# Designing a minibinder for a STAS domain-containing protein

The target is a STAS domain-containing protein, with this sequence: MVQYLNQQLVVSGKIDFENAEQQYQAGLAIIKKQQSFPLVVDLTELEHGSTLALAVLVQWLRETPKNTGLHFKNVPEKMLKIIQACHLQDDLQMI

The starting minibinder is: SKIEELREIIRDLRELLAELREAARNNDHRRYRKLLGYAGIVLILALRAYEQALDELDDEEEEEFEEELREISSELEYFIRRYKRR

In silico complex, binder last:
């Protein structure tokens, strides 16, 4: 589930093949409404930091100014390992 | 390990390709387009992970991963061509 709470994009549950497009569009709608960046993306409640979930985050990031408008908070350990394996740690602002 | 993470990314990519094949069979054009986009991104992630794992691979493992990624790339190319013709 993707929500706008406390001026943050909050991601909860899992992103899978059945819901990825719905979750992407929900997050994109929130991003397109932003008047200023960066927007904090809170991943605390994201379940199973899969490669598909990472692909959704990357697509959201591409929709922001200069591909730098998102700061990712509480990245799950599994997703962090995938980010490191892909050498993306310098491309993703993690706080 | 780098090899374990690479295998997991490739597994996710194969699942994505299975979903793409199903969308193609069902003529679900919207789902097909979106899955194709995701598959392209995950293939790039797999290629990056392969590049990062090179220092841990022996010659046999390197050949096996190269062949697997080549097969996946060829299948994705087929789906790209099918999409453009439609």
């Amino acid at each position: 589930m993707v929500q706008y709470l406390n001026q943050q994009l909050v991601v909860s549950g899992k992103i899978d093949f059945e819901n990825a497009e719905q979750q992407y569009q929900a997050g994109l709608a929130i991003i397109k409404k932003q008047q200023s960046f960066p927007l904090v993306v809170d991943l605390t409640e994201l379940e199973h930091g899969s490669t598909l979930a990472l692909a959704v985050l990357v697509q959201w990031l591409r929709e922001t100014p200069k591909n730098t408008g998102l700061h990712f908070k509480n990245v799950p350990e599994k997703m962090l390992k995938i980010i490191q394996a892909c050498h993306l740690q310098d491309d993703l602002q993690m706080i | 390990s780098k090899i374990e993470e690479l295998r997991e990314i490739i597994r996710d990519l194969r699942e994505l390709l299975a979903e793409l094949r199903e969308a193609a069979r069902n003529n679900d054009h919207r789902r097909y387009r979106k899955l194709l986009g995701y598959a392209g991104i995950v293939l790039i992630l797999a290629l990056r992970a392969y590049e990062q794992a090179l220092d841990e691979l022996d010659d046999e493992e390197e050949e096996e991963f190269e062949e697997e990624l080549r097969e996946i790339s060829s299948e994705l190319e087929y789906f790209i061509r099918r999409y453009k013709r439609r």

Every structure and binding outcome here comes from prediction, and nothing has been measured.

## The binder's first two helices

We begin in binder helix 1, mutating Ile9 to Glu and Leu16 to Val. The variant is a poorer predicted binder than the starting design, which remains our reference. Neither settles into a reliable pose, so contacts cannot tell us why.

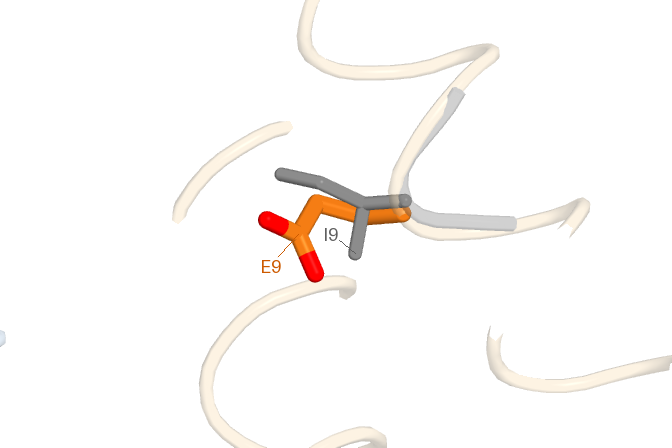
Ile9 to Glu, with the old binder laid onto the new pose and no target residue near enough to draw; close-ups show old side chains in gray, new ones in orange and target residues in blue. The close-ups each come from a single predicted structure, whose polar contacts are dashed; the text goes by what most predictions agree on, which may be fewer bonds.

Now take Tyr38 to Leu, in helix 2. Predicted binding is improved, and this becomes the reference. A credible pose appears, with Leu38 against target Leu52. A compact, nonpolar side chain probably fits this spot more easily than a bulky phenol.

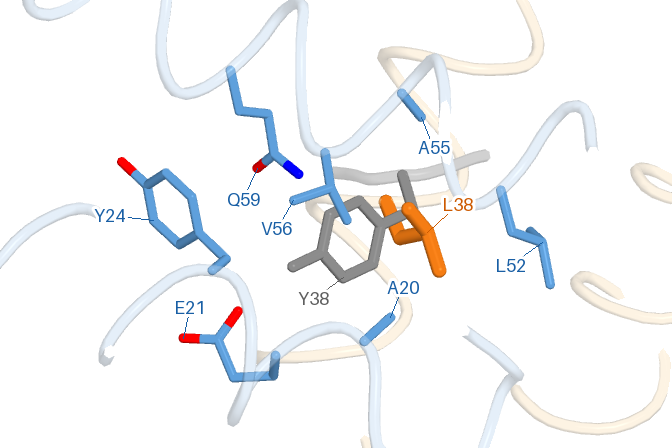
Tyr38 to Leu, among target Ala20, Leu52, Ala55 and Val56.

Next come Ile9 to Leu, Glu15 to Gly, Lys34 to Arg and Val42 to Leu. Predicted binding is essentially unchanged, and the reference stays. Leu42 adds target Ala55, but Leu9 loses target Ile82 and Gly15 only grazes target Phe17. Arg34 meets target Glu21 as lysine did. Gains and losses may cancel.

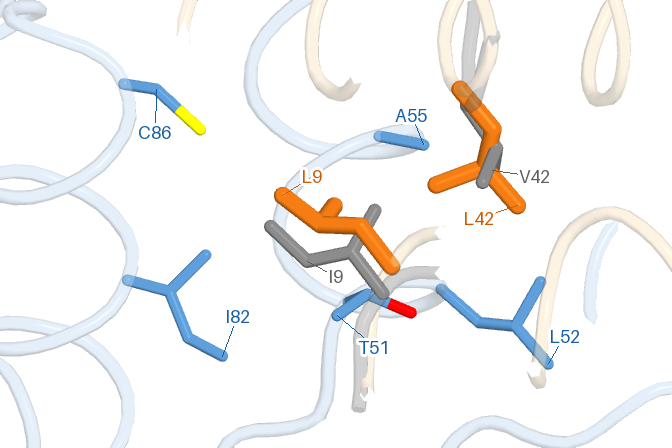
Val42 to Leu and Ile9 to Leu, near target Thr51, Ala55 and Ile82.

## Around target Phe17 and Glu18

What about Asp12 to Tyr, Glu15 to Asn, Arg31 to Tyr and Leu35 to Lys? This variant scores far below the reference, and no dependable pose remains. Asp12 had hydrogen-bonded to target Thr51, Arg31 had formed a salt bridge with target Glu18, and the other two had touched target Phe17. We cannot single out a cause.

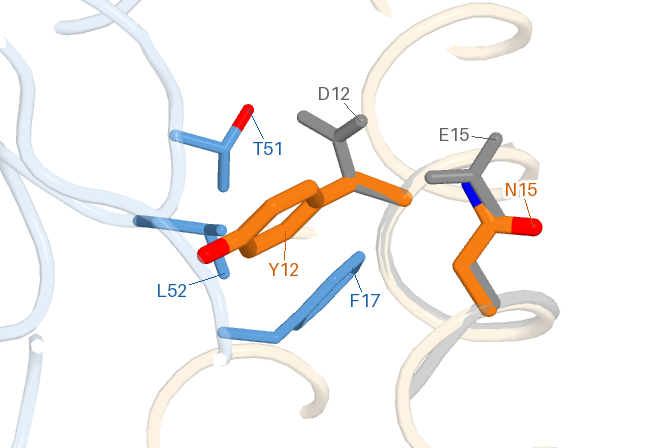
Asp12 to Tyr and Glu15 to Asn, laid onto the earlier design's pose beside target Phe17, Thr51 and Leu52.

With Arg30 to Gly, in helix 2, predicted binding is stronger, so we keep it. Neither residue makes steady contact with the target, and elsewhere the binder gives up the Arg31 salt bridge and Glu5's contact with target Lys81. The contacts don't explain this gain.

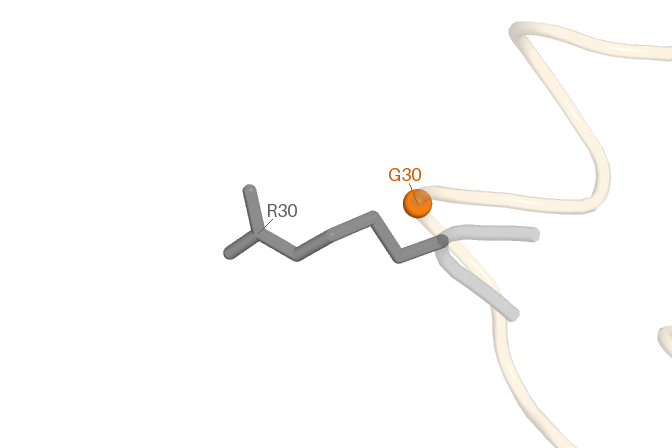
Arg30 to Gly, with no target residue near enough to draw.

## Helix 2 and the target surface near His87

We pair Arg31 to Lys with Gln52 to Asn. The result is a better predicted binder and our new reference. Lys31, like the arginine, only brushes the target. But where Gln52 rested against target Ala85 and His87, Asn52 hydrogen-bonds to the backbone of target Gln84 and Ala85. The shorter amide may be better placed, though the pairing prevents firm credit.

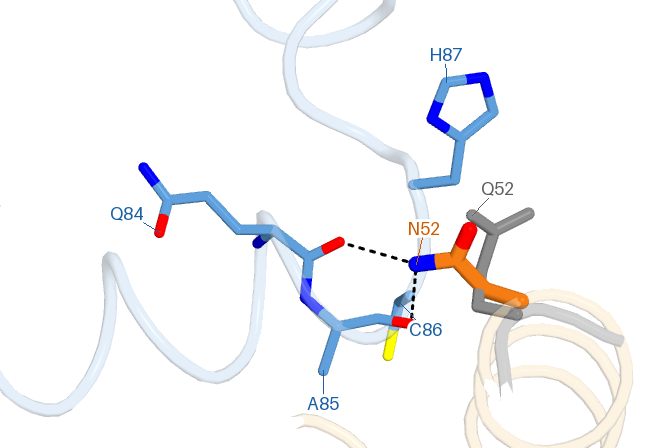
Gln52 to Asn, beside target Gln84, Ala85, Cys86 and His87.

Try Leu16 to Ala with Asn52 to Ala, and predicted binding is greatly reduced. The model no longer places the binder with confidence. Leu16 had covered target Phe17 and Leu52, and alanine offers little of that nonpolar surface, nor can it replace Asn52's hydrogen bonds. Either loss could matter, and we keep neither mutation.

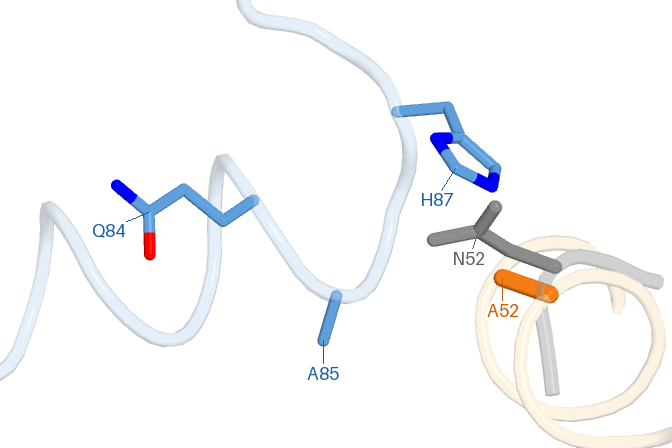
Asn52 to Ala, near target Gln84, Ala85 and His87.

Here we combine Glu5 to Lys, Leu38 to Met, Leu45 to Val and Asn52 to Gln. The variant is expected to be a much weaker binder, and we drop it. Its pose is uncertain. Lys5 puts a positive charge where glutamate met target Lys81, and both leucines had filled nonpolar sites, Leu45 against target Leu54, Ala55 and Cys86. Gln52 was tolerated earlier, so it is unlikely to be the whole explanation.

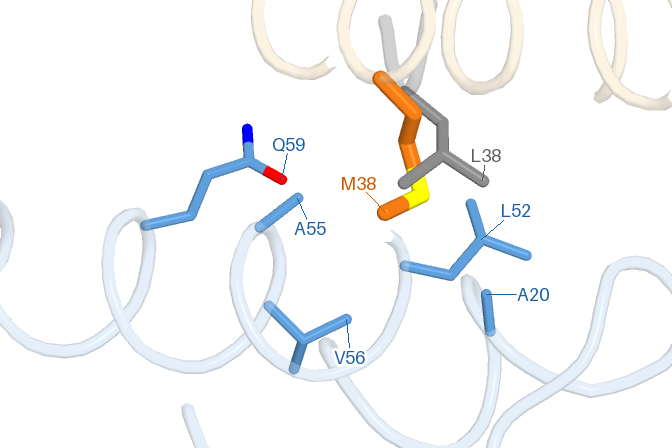
Leu38 to Met, among target Ala20, Leu52, Ala55 and Val56.

Glu8 to Gln together with Leu45 to Phe scores far below the reference, which stands. Gln8 loses the salt bridge to target Lys78. Phe45 keeps leucine's partners and adds target Thr51, Val58 and Leu88. So more contact need not mean a better fit: the ring may crowd the site, although the two mutations are not separated.

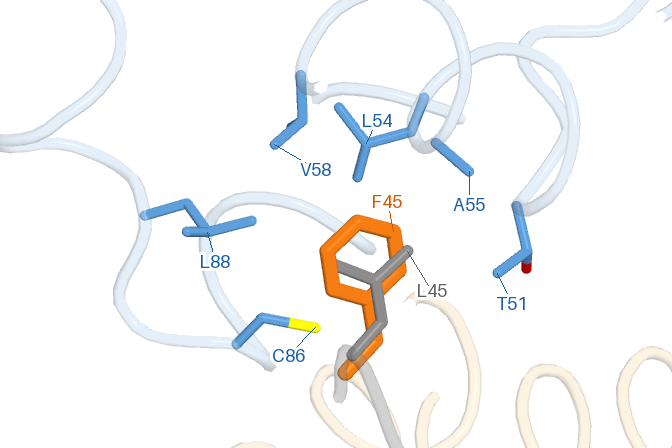
Leu45 to Phe, among target Thr51, Leu54, Val58, Cys86 and Leu88.

## The polar edges of the interface

Now consider Glu19 to His and Lys34 to Thr. Predicted binding is improved, and both are carried forward. His19 still lies against target Phe17, but no longer holds a negative charge near target Glu18. Thr34 keeps lysine's contact with target Glu21, adds Tyr24 and hydrogen-bonds to Gln25. Binder Leu38 also gains target Ala55 and Val56. Less repulsion and closer packing could both contribute.

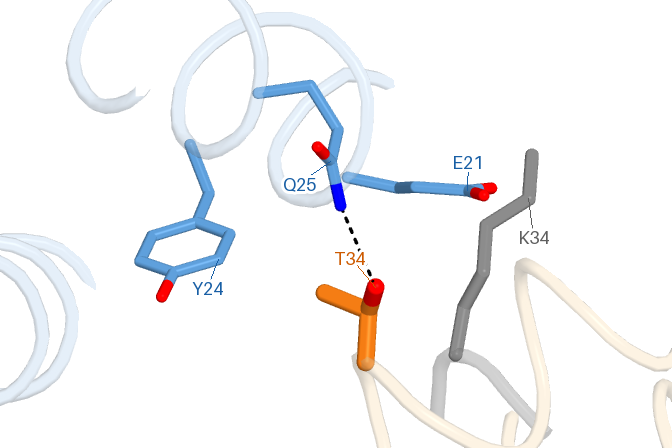
Lys34 to Thr, beside target Glu21, Tyr24 and Gln25.

For His19 to Met with Asn52 to His, predicted binding is weaker, so the reference holds. Met19 keeps the contact with target Phe17. His52 merely rests on target Ala85, without the hydrogen bonds Asn52 was making to that residue's backbone and to His87. Their loss is a plausible cause, though binder Asp12 also loses its bond to target Thr51.

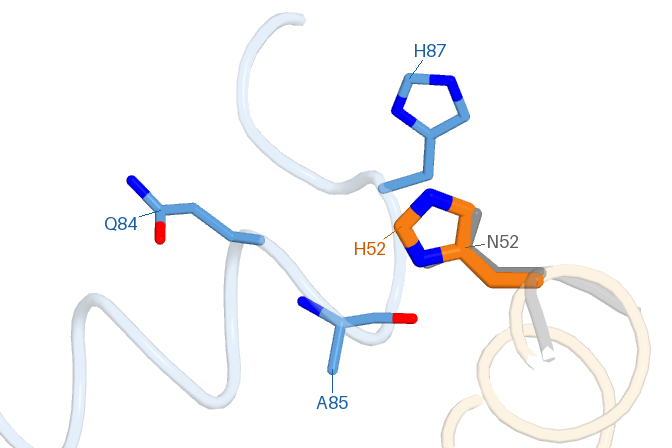
Asn52 to His, near target Gln84, Ala85 and His87.

Glu8 to Ser plus Thr34 to Leu leaves predicted binding about level, and we stay with the reference. Ser8 drops the salt bridge to target Lys78, while Leu34 trades the hydrogen bond to target Gln25 for contact with Ala20. Neither polar interaction looks essential, which casts more suspicion on Phe45 in the earlier pair.

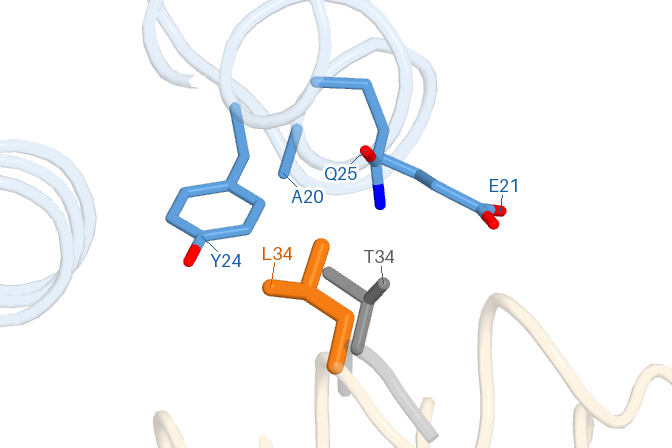
Thr34 to Leu, beside target Ala20, Glu21, Tyr24 and Gln25.

When we make Glu8 to Tyr and His19 to Asn, the variant scores about the same as the reference and is not adopted. Tyr8 replaces the salt bridge with packing against target Lys78 and Ile82, and Asn19 still meets target Phe17. Both positions appear to allow some choice.

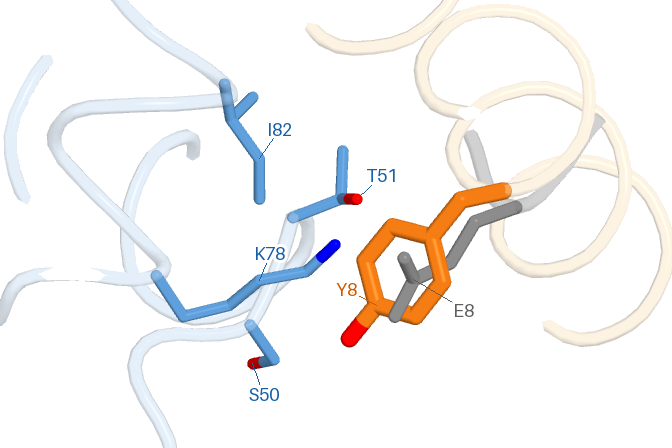
Glu8 to Tyr, near target Thr51, Lys78 and Ile82.

## The target's Thr51 to Arg62 helix and its neighbours

Ile41 to Lys, on its own, gives a far poorer predicted binder, which we set aside. Ile41 had nestled against target Ala55, Val58 and Gln59. Lysine keeps the first two but brings its positive charge close to target Arg62. Repulsion, along with the cost of placing a charge on a nonpolar patch, is the likely reason.

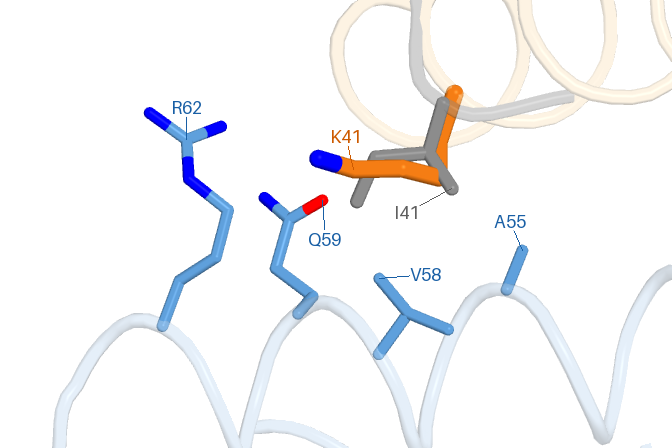
Ile41 to Lys, beside target Ala55, Val58, Gln59 and Arg62.

Back in helix 1, Glu5 to Gly and Glu15 to Pro reduce predicted binding, and the reference is retained. Gly5 nearly loses glutamate's contact with target Ala85, Pro15 still meets target Phe17, and binder Arg48 leaves target Leu88. Glycine and proline both tend to destabilize helices, which may contribute.

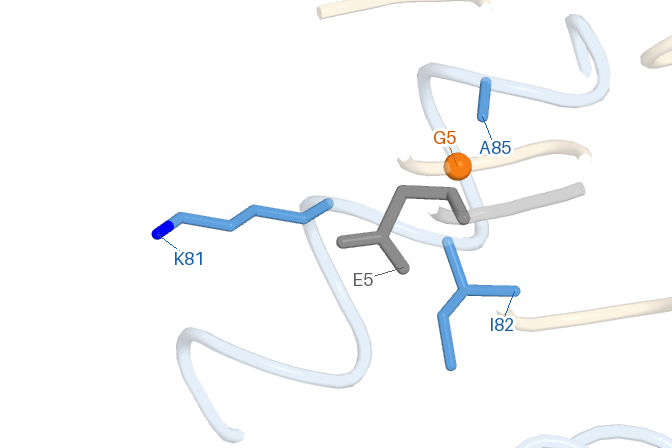
Glu5 to Gly, near target Lys81, Ile82 and Ala85.

Now take Glu5 to Thr, Ile41 to Val, Val42 to Met and Glu66 to Ala. This variant is expected to be a stronger binder and becomes the reference. Thr5 adds target Ile82 to its contact with Ala85, and Val41 keeps isoleucine's partners. Met42 reaches beyond target Thr51 to Leu52 and Ala55, while binder Asp12 shifts from Thr51 to Phe17. Ala66, in helix 3, has no steady contact, just like the glutamate. Fuller nonpolar packing may explain the gain, but no mutation is isolated.

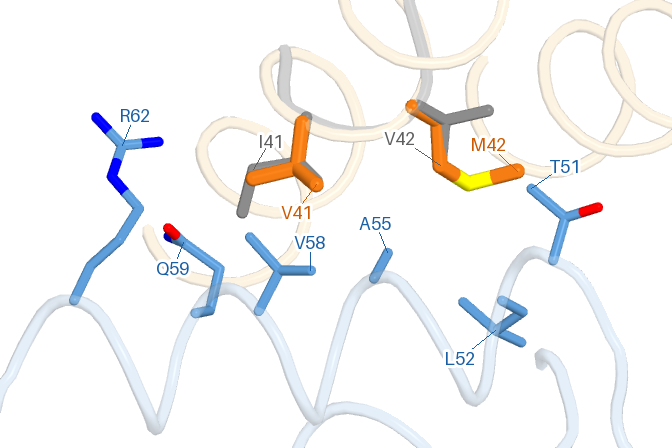
Ile41 to Val and Val42 to Met, against target Thr51, Leu52, Ala55, Val58 and Gln59.

## What the target wants

That last reference is the best design overall. It has a confidently modelled interface and is a far better predicted binder than the start. It carries Thr5, Gly30, Lys31, Thr34, Leu38, Val41, Met42, Asn52, Ala66 and His19.

Its sequence is: SKIETLREIIRDLRELLAHLREAARNNDHGKYRTLLGLAGVMLILALRAYENALDELDDEEEEEFAEELREISSELEYFIRRYKRR

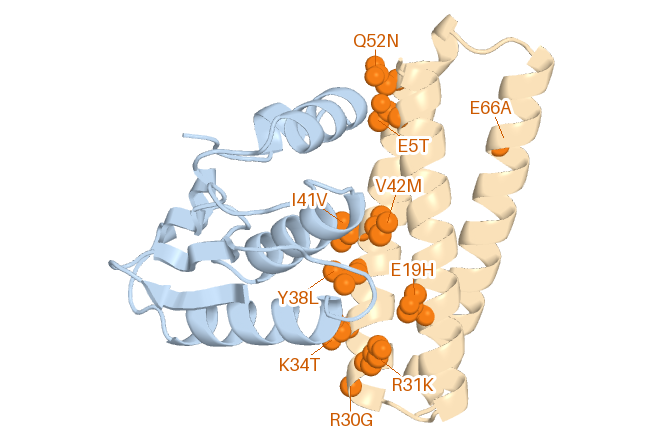
The final complex, with the target in pale blue, the binder in pale orange and side chains that differ from the start as orange spheres.

The predictions favor a nonpolar, nonaromatic stripe on binder helix 2: Leu38, Val or Ile at 41, Met42 and Leu45. It covers the target from Thr51 to Gln59 and reaches Cys86 and Leu88.

Beside it, they favor hydrogen bonding from binder Asn52 to the backbone of target Ala85 and to His87. Binder Arg48, never varied, bonds to the neighbouring backbone and pairs with target Asp91. Helix 1 covers target Phe17 with Asp12, Glu15, Leu16 and an uncharged residue at 19, while Thr5 meets target Ile82 and Ala85. Binder positions 8 and 34 accept both polar and hydrophobic side chains.

The clearest things to avoid in these models are a positive charge at binder 41, near target Arg62, and tyrosine at 38. On weaker evidence from combined mutations, the predictions also disfavor a negative charge at 19, resizing Leu45, shrinking Leu16, replacing Asn52, and pairing glycine with proline in helix 1.